# Swapping residues in an antibody against a PPR domain protein

The starting design is an antibody Fv that sits on a helical patch of a PROP1-like PPR domain-containing protein from rosids, and on the neighbouring loops. Every structure and binding change here is a computational prediction, not an observation.

Target: MAIPEHQENSKNPMKKKKTHKTPEANFLYELNSFSKSKDLKSAISLYESAISNKTRLNQQHFNTLLYLCSIFATDPESKDLALTYGFRVFDHMMALNIHYDEASITSIARLAAVKGDGDYAFEMVKKLGDYQVLPRLRTYEPALFCFCQKLEAQKAYEVEEDINKVGLSLEEPQIAALLKVSAERG

Starting design: VH: QVQLVQSGAEVRKPGASTKVSCKASGYTPHFYFIHWVRQAPGQGLEWMGIIALNIALITYAQKLQGRVTMTRDTSTSTVYMELSSLRSEDTAVYYCARLSFGLLILGRSSDYWGQGTLVTVSS VL: QSVLTQPSSVSGTPGQRVTISCSGSSSDIDDYEFNWYQQLPGTAPKLLIYGDNKRPSGVPDRFSGSKSGTSASLAISGLQSEDEADYYCAAREINEPETVFGGGTKLTVL

Predicted structure:
Amino acid sequence: MAIPEHQENSKNPMKKKKTHKTPEANFLYELNSFSKSKDLKSAISLYESAISNKTRLNQQHFNTLLYLCSIFATDPESKDLALTYGFRVFDHMMALNIHYDEASITSIARLAAVKGDGDYAFEMVKKLGDYQVLPRLRTYEPALFCFCQKLEAQKAYEVEEDINKVGLSLEEPQIAALLKVSAERG
Amino acid sequence: QVQLVQSGAEVRKPGASTKVSCKASGYTPHFYFIHWVRQAPGQGLEWMGIIALNIALITYAQKLQGRVTMTRDTSTSTVYMELSSLRSEDTAVYYCARLSFGLLILGRSSDYWGQGTLVTVSS
Amino acid sequence: QSVLTQPSSVSGTPGQRVTISCSGSSSDIDDYEFNWYQQLPGTAPKLLIYGDNKRPSGVPDRFSGSKSGTSASLAISGLQSEDEADYYCAAREINEPETVFGGGTKLTVL
Repeated sequence: MAIPEHQENSKNPMKKKKTHKTPEANFLYELNSFSKSKDLKSAISLYESAISNKTRLNQQHFNTLLYLCSIFATDPESKDLALTYGFRVFDHMMALNIHYDEASITSIARLAAVKGDGDYAFEMVKKLGDYQVLPRLRTYEPALFCFCQKLEAQKAYEVEEDINKVGLSLEEPQIAALLKVSAERG
Repeated sequence: QVQLVQSGAEVRKPGASTKVSCKASGYTPHFYFIHWVRQAPGQGLEWMGIIALNIALITYAQKLQGRVTMTRDTSTSTVYMELSSLRSEDTAVYYCARLSFGLLILGRSSDYWGQGTLVTVSS
Repeated sequence: QSVLTQPSSVSGTPGQRVTISCSGSSSDIDDYEFNWYQQLPGTAPKLLIYGDNKRPSGVPDRFSGSKSGTSASLAISGLQSEDEADYYCAAREINEPETVFGGGTKLTVL
């Protein structure tokens, strides 16, 4: 009975380079670079360019833009720009019916809280529950801290109640804020 | 309050064009998306497209692609819908509207519709 | 292309509860939200229900909405003669800006 044949040792090097360079892929690459370097102005310029060039944006693109706006909204020098574009980006996302997720809502809740609109922030978190998407403690924080800072104790307690209902545990910053607003009521 | 006010009724011949304006008042510097929706006599609502006031975003219903053009004048907060190569079946009331699909930030719990513009296409 | 199907007409008598169905024809209609509009003769449509089941300020609580999968329903309890109108459901396709309207339902109050 004959022994099986040996195969020749011939091999092409494996190509690792991705060959397509879509505008969408380039947009994500540049956007991530500006997000890592925390360069809001360049990210906004990139966004405006993508609109003019009709680049198709997806959930990840919108979430990255929203996140970047949300972290700059607390910086006094960038606040107006971050709020302006944060809400524009979110409205754009909604107008295209791009599905949002917990990350989207955390970012928009942060932007709303910077404007003092804790009610909107809390309504958006509850909207996740309507669609059976699990919020995280970070998702509730903008509404909670906004209500506590404004001394709206009853609303802060409603946020705490919802946090407990979804099975999340408060941490020291949330407990401290609730204790402070409770002491004000006395 | 936000209000959408449209230009007046028009009568046009087949093959002509019509351009309907929609002026938004009470808008803040945040952008609004304005939809155009038409309704032929005795018929339902038909979406025609969407245009943003503050950014260069325009999308047309595929069925109308090539015949519809939407433009804006941000200095007067006005959008325009132009429909070319008119046919008798384009006779309709044309509405501009802000439709509340998750956009609660500026118009909480509410829609805004213009009063409608009747465009009649007849020989 | 997605279609929302409504009955062409529904009728009821004062005081009754009526429902108007809205059925999506395609998985692309599996949107997060349905809206409902009331249109009285000679007027622009008026938002009645947004986000499947939420009422704008000024809309009586006898109007209610619900969603199950790609279908939505508008219920009107305590029917009144001024409820006689055309009713439209609306939704959006996933990842598209297009609003899809149902064909409309004429409600007659007998």

Numbering is sequential along each chain. Binder residues are marked heavy or light; all others belong to the target.

The heavy chain covers the helices, with heavy F33 against D91, H92 and A95, and heavy L103 against M94. The light chain follows the loop around N97 and H99, while light E96 forms a salt bridge with R56. Each mutant is compared with the reference, the best design so far, which is initially this one.

## Heavy I55L/heavy G102R/light R92Q

Problem: Do these swaps reduce the binder's affinity for the target?

Solution: Yes, predicted affinity falls sharply. In the reference, heavy I55 rests on I51, heavy G102 has no stable contact, and light R92 hydrogen-bonds to the M94 backbone. Glutamine's shorter reach may forfeit that bond, but the mutant cannot be placed reliably enough to tell.

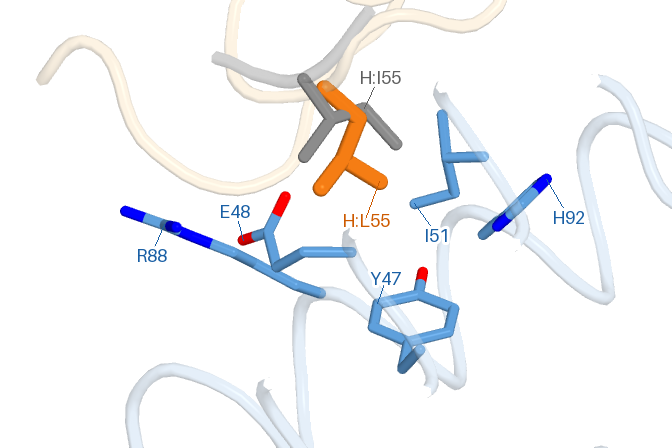
Heavy I55L overlaid on the reference pose near I51 and H92, with the old side chain gray, the new one orange and target residues blue. These views use one predicted model apiece and draw its polar contacts as dashes; a bond that most other predictions lack is treated as absent in the text.

## Heavy P29Y/heavy G102R

Problem: Does this pair render the binder less effective?

Solution: No, it is predicted to be about equally effective. The pose changes, yet heavy Y29, like the proline, finds no lasting partner, and heavy R102 only grazes N97, H99 and Y131. The reference stays.

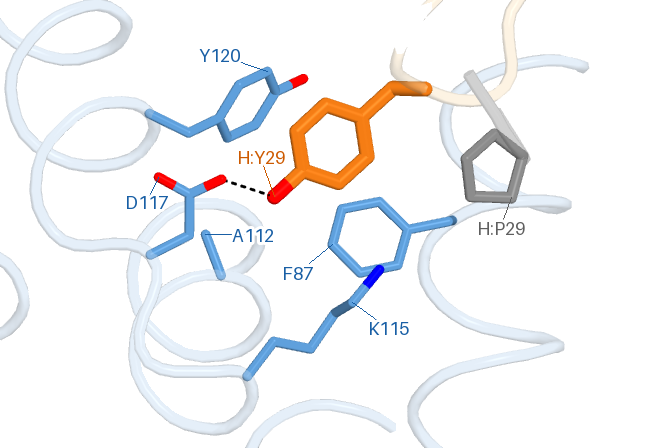
Heavy P29Y near F87 and K115, with the old binder overlaid on the new pose.

## Heavy F31N/heavy A56P

Problem: Is this mutant deleterious to binding?

Solution: Yes, it is predicted to be strongly deleterious. Heavy F31 has no persistent contact and heavy A56 just brushes I51, so lost contacts explain little. Proline might distort CDR-H2, though the mutant's pose is uncertain.

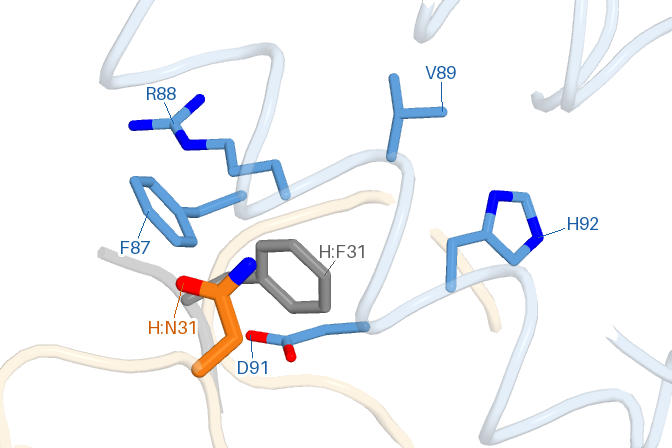
Heavy F31N near R88, D91 and H92.

## Heavy G102V/light E93N

Problem: Before this goes on the order sheet, does it hurt binding?

Solution: Yes, predicted binding suffers, and no dependable pose emerges. Heavy G102 has no regular partner, and light E93 bonds to N97 through its backbone, which asparagine retains. The contacts leave the loss unexplained.

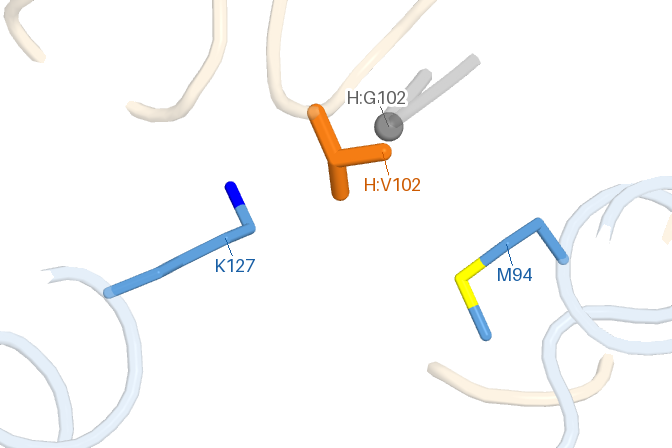
Heavy G102V overlaid on the reference pose near M94 and K127.

## Heavy I105Q/light E33V

Problem: Estimate whether these swaps improve, impair or maintain binding.

Solution: They likely impair it, according to the prediction. Heavy I105 lies against F87 and light E33 against Y131. A polar amide may suit F87 less well than isoleucine does, but the mutant's placement is unresolved.

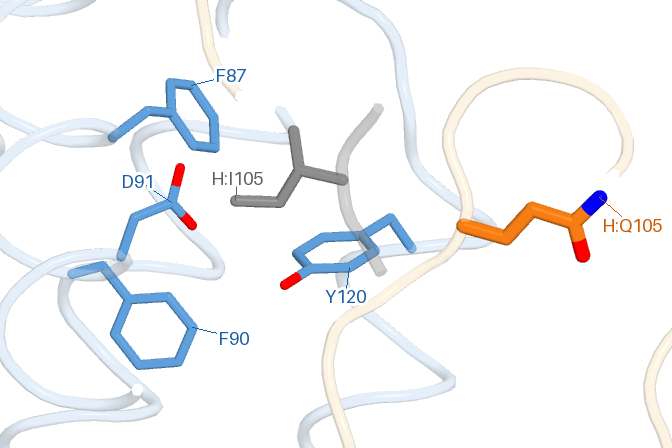
Heavy I105Q overlaid on the reference pose near F87 and F90.

## Heavy R108Y/light Y32F/light P97G

Problem: Does this combination reduce affinity?

Solution: Yes, computed affinity drops greatly, with no trustworthy pose. Heavy R108 has no steady contact. Light Y32, which touches H99 and Y131, loses its hydroxyl. Light P97 rests on L96, and glycine may both remove that contact and loosen CDR-L3.

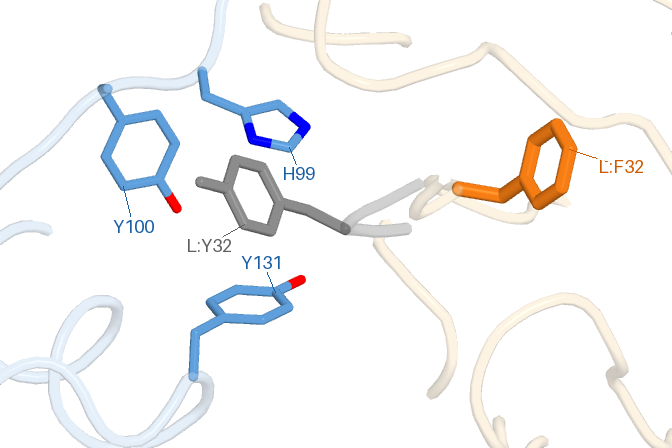
Light Y32F overlaid on the reference pose near H99 and Y131.

## Light G51N/light P97I

Problem: Do these swaps make the binder less effective?

Solution: Yes, it is predicted to be far less effective, and its position is unclear. Light G51 has no stable partner. Isoleucine could offer L96 a nonpolar surface, so proline's rigidity may be what is missed, although either swap could be responsible.

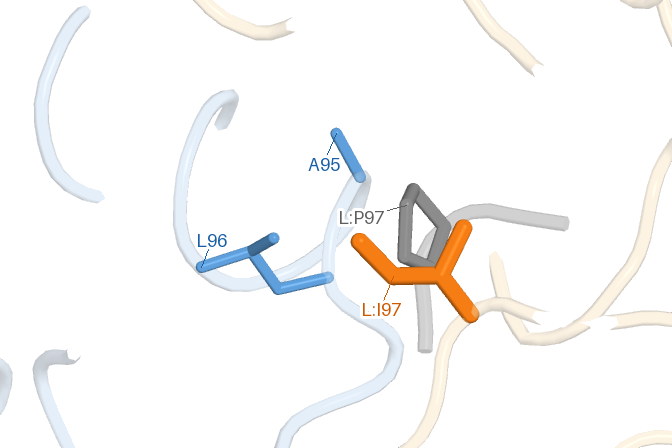
Light P97I near A95 and L96.

## Light E33L/light I94E/light E98D

Problem: Is this trio deleterious to binding?

Solution: Yes, severely so in the model, which settles on no pose. Light E33 meets Y131, light I94 leans on H99, and light E98 has no lasting contact. Both valine and leucine at light 33 now accompany losses, suggesting that it may prefer a polar side chain.

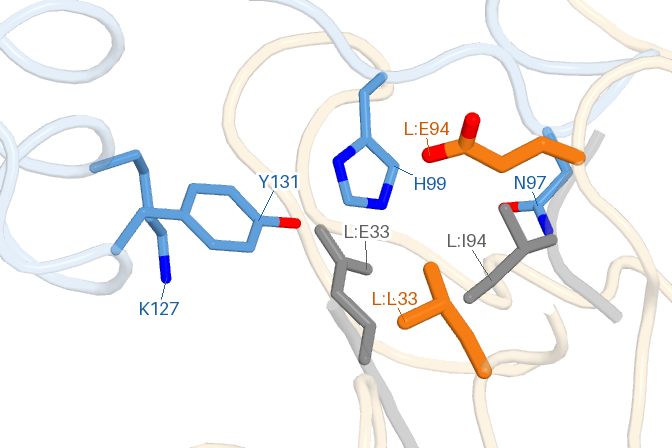
Light I94E and light E33L near N97, H99 and Y131.

## Heavy R108A/light D31N

Problem: Would this pair hurt binding if ordered?

Solution: Yes, predicted binding suffers badly. Neither original residue holds a steady contact, and the mutant cannot be positioned with confidence. Each swap removes a charge that might support its loop, but the interface offers no explanation.

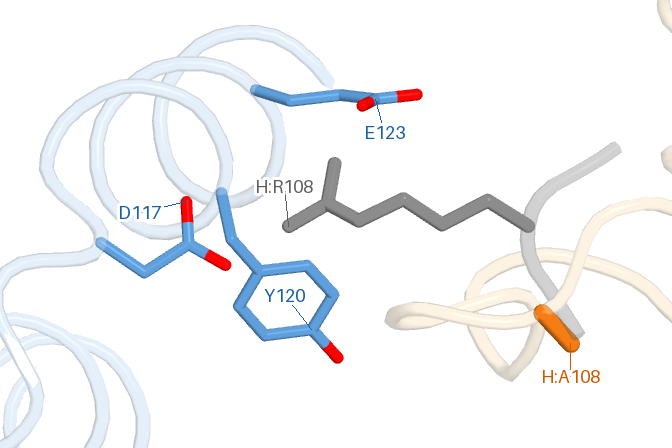
Heavy R108A overlaid on the reference pose near D117, Y120 and E123.

## Heavy A56T/heavy L103M

Problem: Is binding likely to be improved, impaired or maintained?

Solution: It is predicted to be greatly impaired. Heavy A56 skims I51 and heavy L103 sits against M94. Threonine may crowd CDR-H2, or flexible methionine may fit less snugly than leucine; without a reliable pose, both remain guesses.

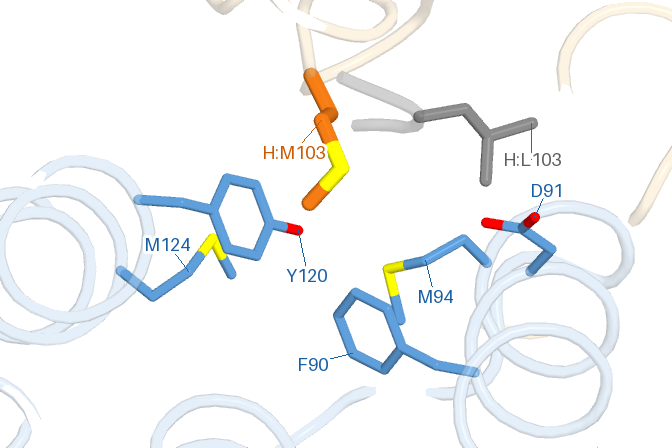
Heavy L103M overlaid on the reference pose near F90 and M94.

## Heavy N54F/light E33D

Problem: Do these swaps reduce affinity?

Solution: No, they raise predicted affinity. Heavy F54 lies against R88, as the asparagine does. Light D33 trades glutamate's Y131 contact for hydrogen bonds to N97 and H99, which the shorter acid may be better placed to make.

Elsewhere, heavy L104 reaches E123 and light Y50 hydrogen-bonds to K127 and D130, while light K54 loses its salt bridge with D130. The credit belongs to the pair, and this mutant becomes the reference.

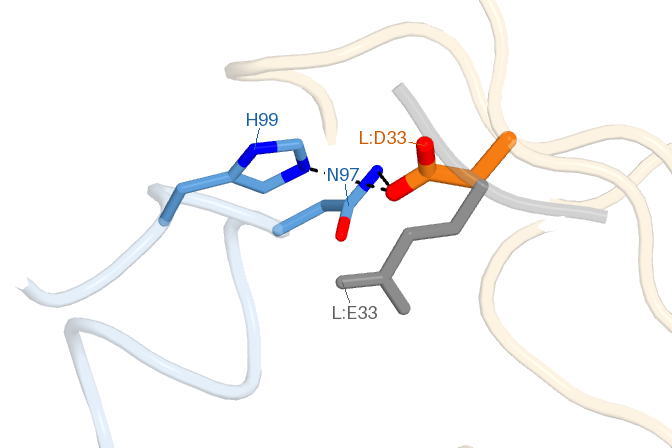
Light E33D near N97 and H99, with the old binder overlaid on the new pose.

## Heavy P29Y/heavy H30G/heavy Y32G

Problem: Does this set render the binder less effective?

Solution: No, it is predicted to be more effective. Heavy Y29 settles against F87, where proline has no contact. Heavy H30G gives up a hydrogen bond to K115 and most of its hold on F87. Heavy Y32G sheds side-chain contacts with R88 and D91 but keeps the backbone bond to D91.

Since the same tyrosine finds no partner when paired with heavy G102R, the glycines may give CDR-H1 the room or flexibility to deliver it. All three swaps carry into the new reference.

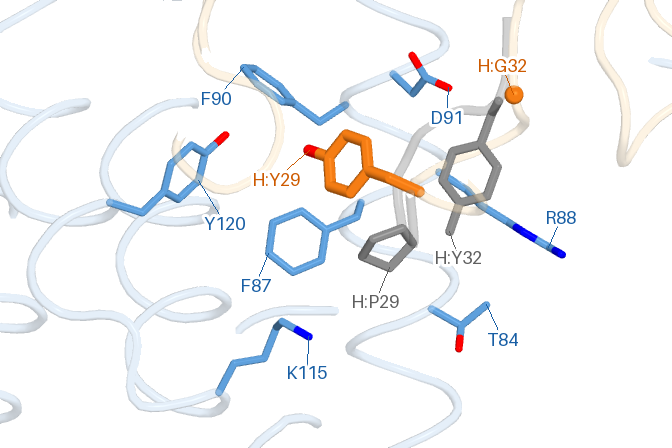
Heavy P29Y and heavy Y32G near F87, R88 and D91.

## Heavy F33L/light R92Y/light I94T

Problem: Are these swaps deleterious to binding?

Solution: Yes, the predicted loss is large, and the pose shifts. Heavy L33 touches M94 and A95 but leaves D91 and H92. Light Y92 still meets N97, yet lacks arginine's hydrogen bonds to it and to the M94 and A95 backbone. Light T94 moves from H99 to I98.

The heavy R98 salt bridge with D91 and the light D33 bond to N97 also disappear. New contacts, including heavy L106 with M94, apparently cannot replace this polar network.

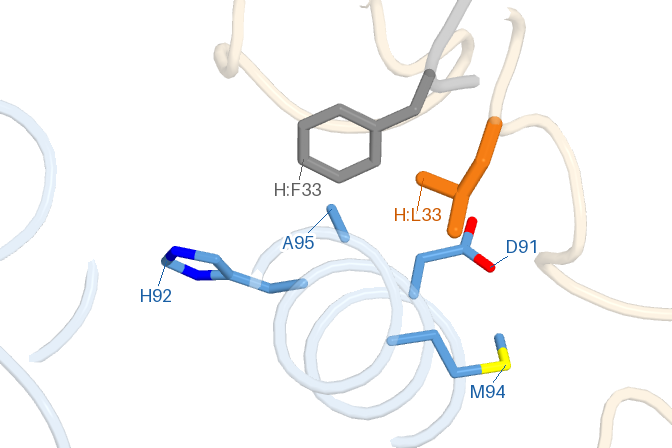
Heavy F33L near D91, H92, M94 and A95.

## Heavy Y29W/light I94K/light P97Y

Problem: Before ordering this mutant, should we expect it to hurt binding?

Solution: Yes, modelled binding suffers greatly. Heavy W29 keeps the F87 contact, but light K94 loses H99 and light Y97 loses L96. Light N95 and light E96 also release R56, so the damage probably lies in CDR-L3.

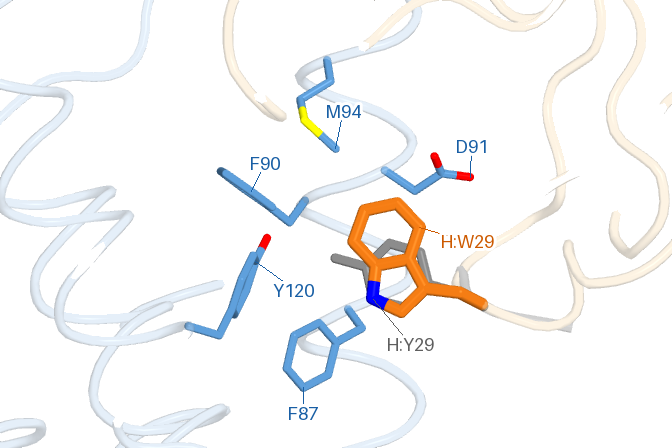
Heavy Y29W near F87, F90 and Y120.

## Heavy G32L/heavy F33L

Problem: Estimate whether this pair improves, impairs or maintains binding.

Solution: The prediction is that it impairs binding. Heavy L32 preserves the backbone bond to D91, while heavy L33 keeps D91 and A95 but loses H92, despite gains elsewhere with L83, M94 and Y120. Both mutants with heavy F33L lose H92, suggesting that the aromatic ring matters.

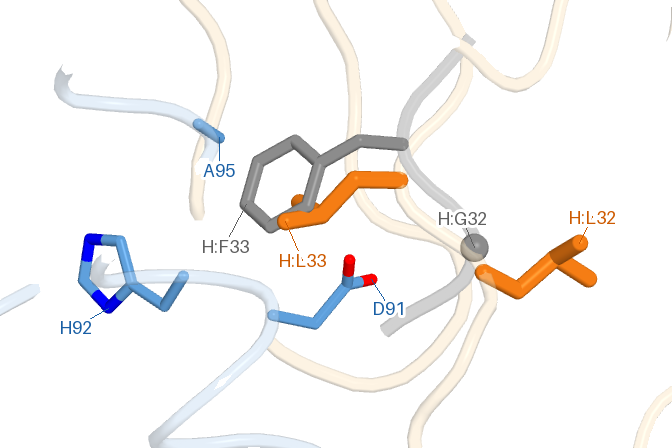
Heavy F33L and heavy G32L near D91, H92 and A95.

## What this target wants from a binder

The best design carries heavy P29Y/heavy H30G/heavy Y32G/heavy N54F/light E33D and is predicted to bind far better than the start, with a confidently modelled interface.

Final design: VH: QVQLVQSGAEVRKPGASTKVSCKASGYTYGFGFIHWVRQAPGQGLEWMGIIALFIALITYAQKLQGRVTMTRDTSTSTVYMELSSLRSEDTAVYYCARLSFGLLILGRSSDYWGQGTLVTVSS VL: QSVLTQPSSVSGTPGQRVTISCSGSSSDIDDYDFNWYQQLPGTAPKLLIYGDNKRPSGVPDRFSGSKSGTSASLAISGLQSEDEADYYCAAREINEPETVFGGGTKLTVL

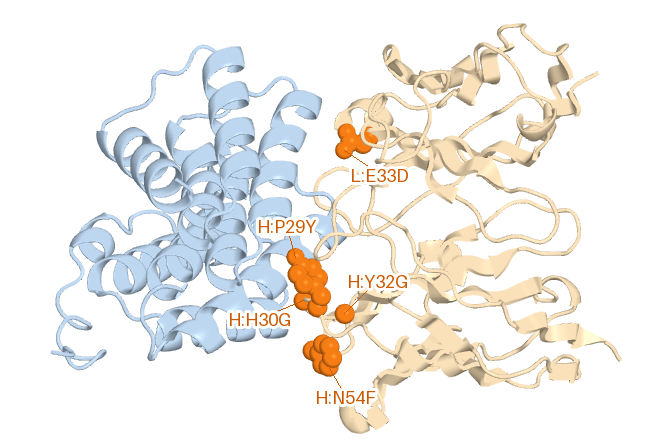
The final complex, with the target pale blue, the binder pale orange and side chains that differ from the start as orange spheres.

On the helices, the predictions favor aromatic rings: heavy Y29 on F87, heavy F31 on Y47, R88 and H92, and heavy F33 on D91, H92 and A95, with glycines at heavy 30 and 32. Aliphatic heavy I55 and heavy L57 cover I51, and heavy L103 covers F90, M94 and Y100. D91 takes backbone bonds from CDR-H1 and a salt bridge from heavy R98.

Around the loops, they favor polar partners: a short acid at light 33 for N97 and H99, arginine at light 92 for N97 and the M94 and A95 backbone, and light E96 for R56. Nonpolar light I94 and light P97 rest on H99 and L96.

The predictions argue against shrinking heavy F33, making light 33 hydrophobic, or replacing light R92, light I94 or light P97. No swap is tested alone, so each of these preferences is inferred from combinations.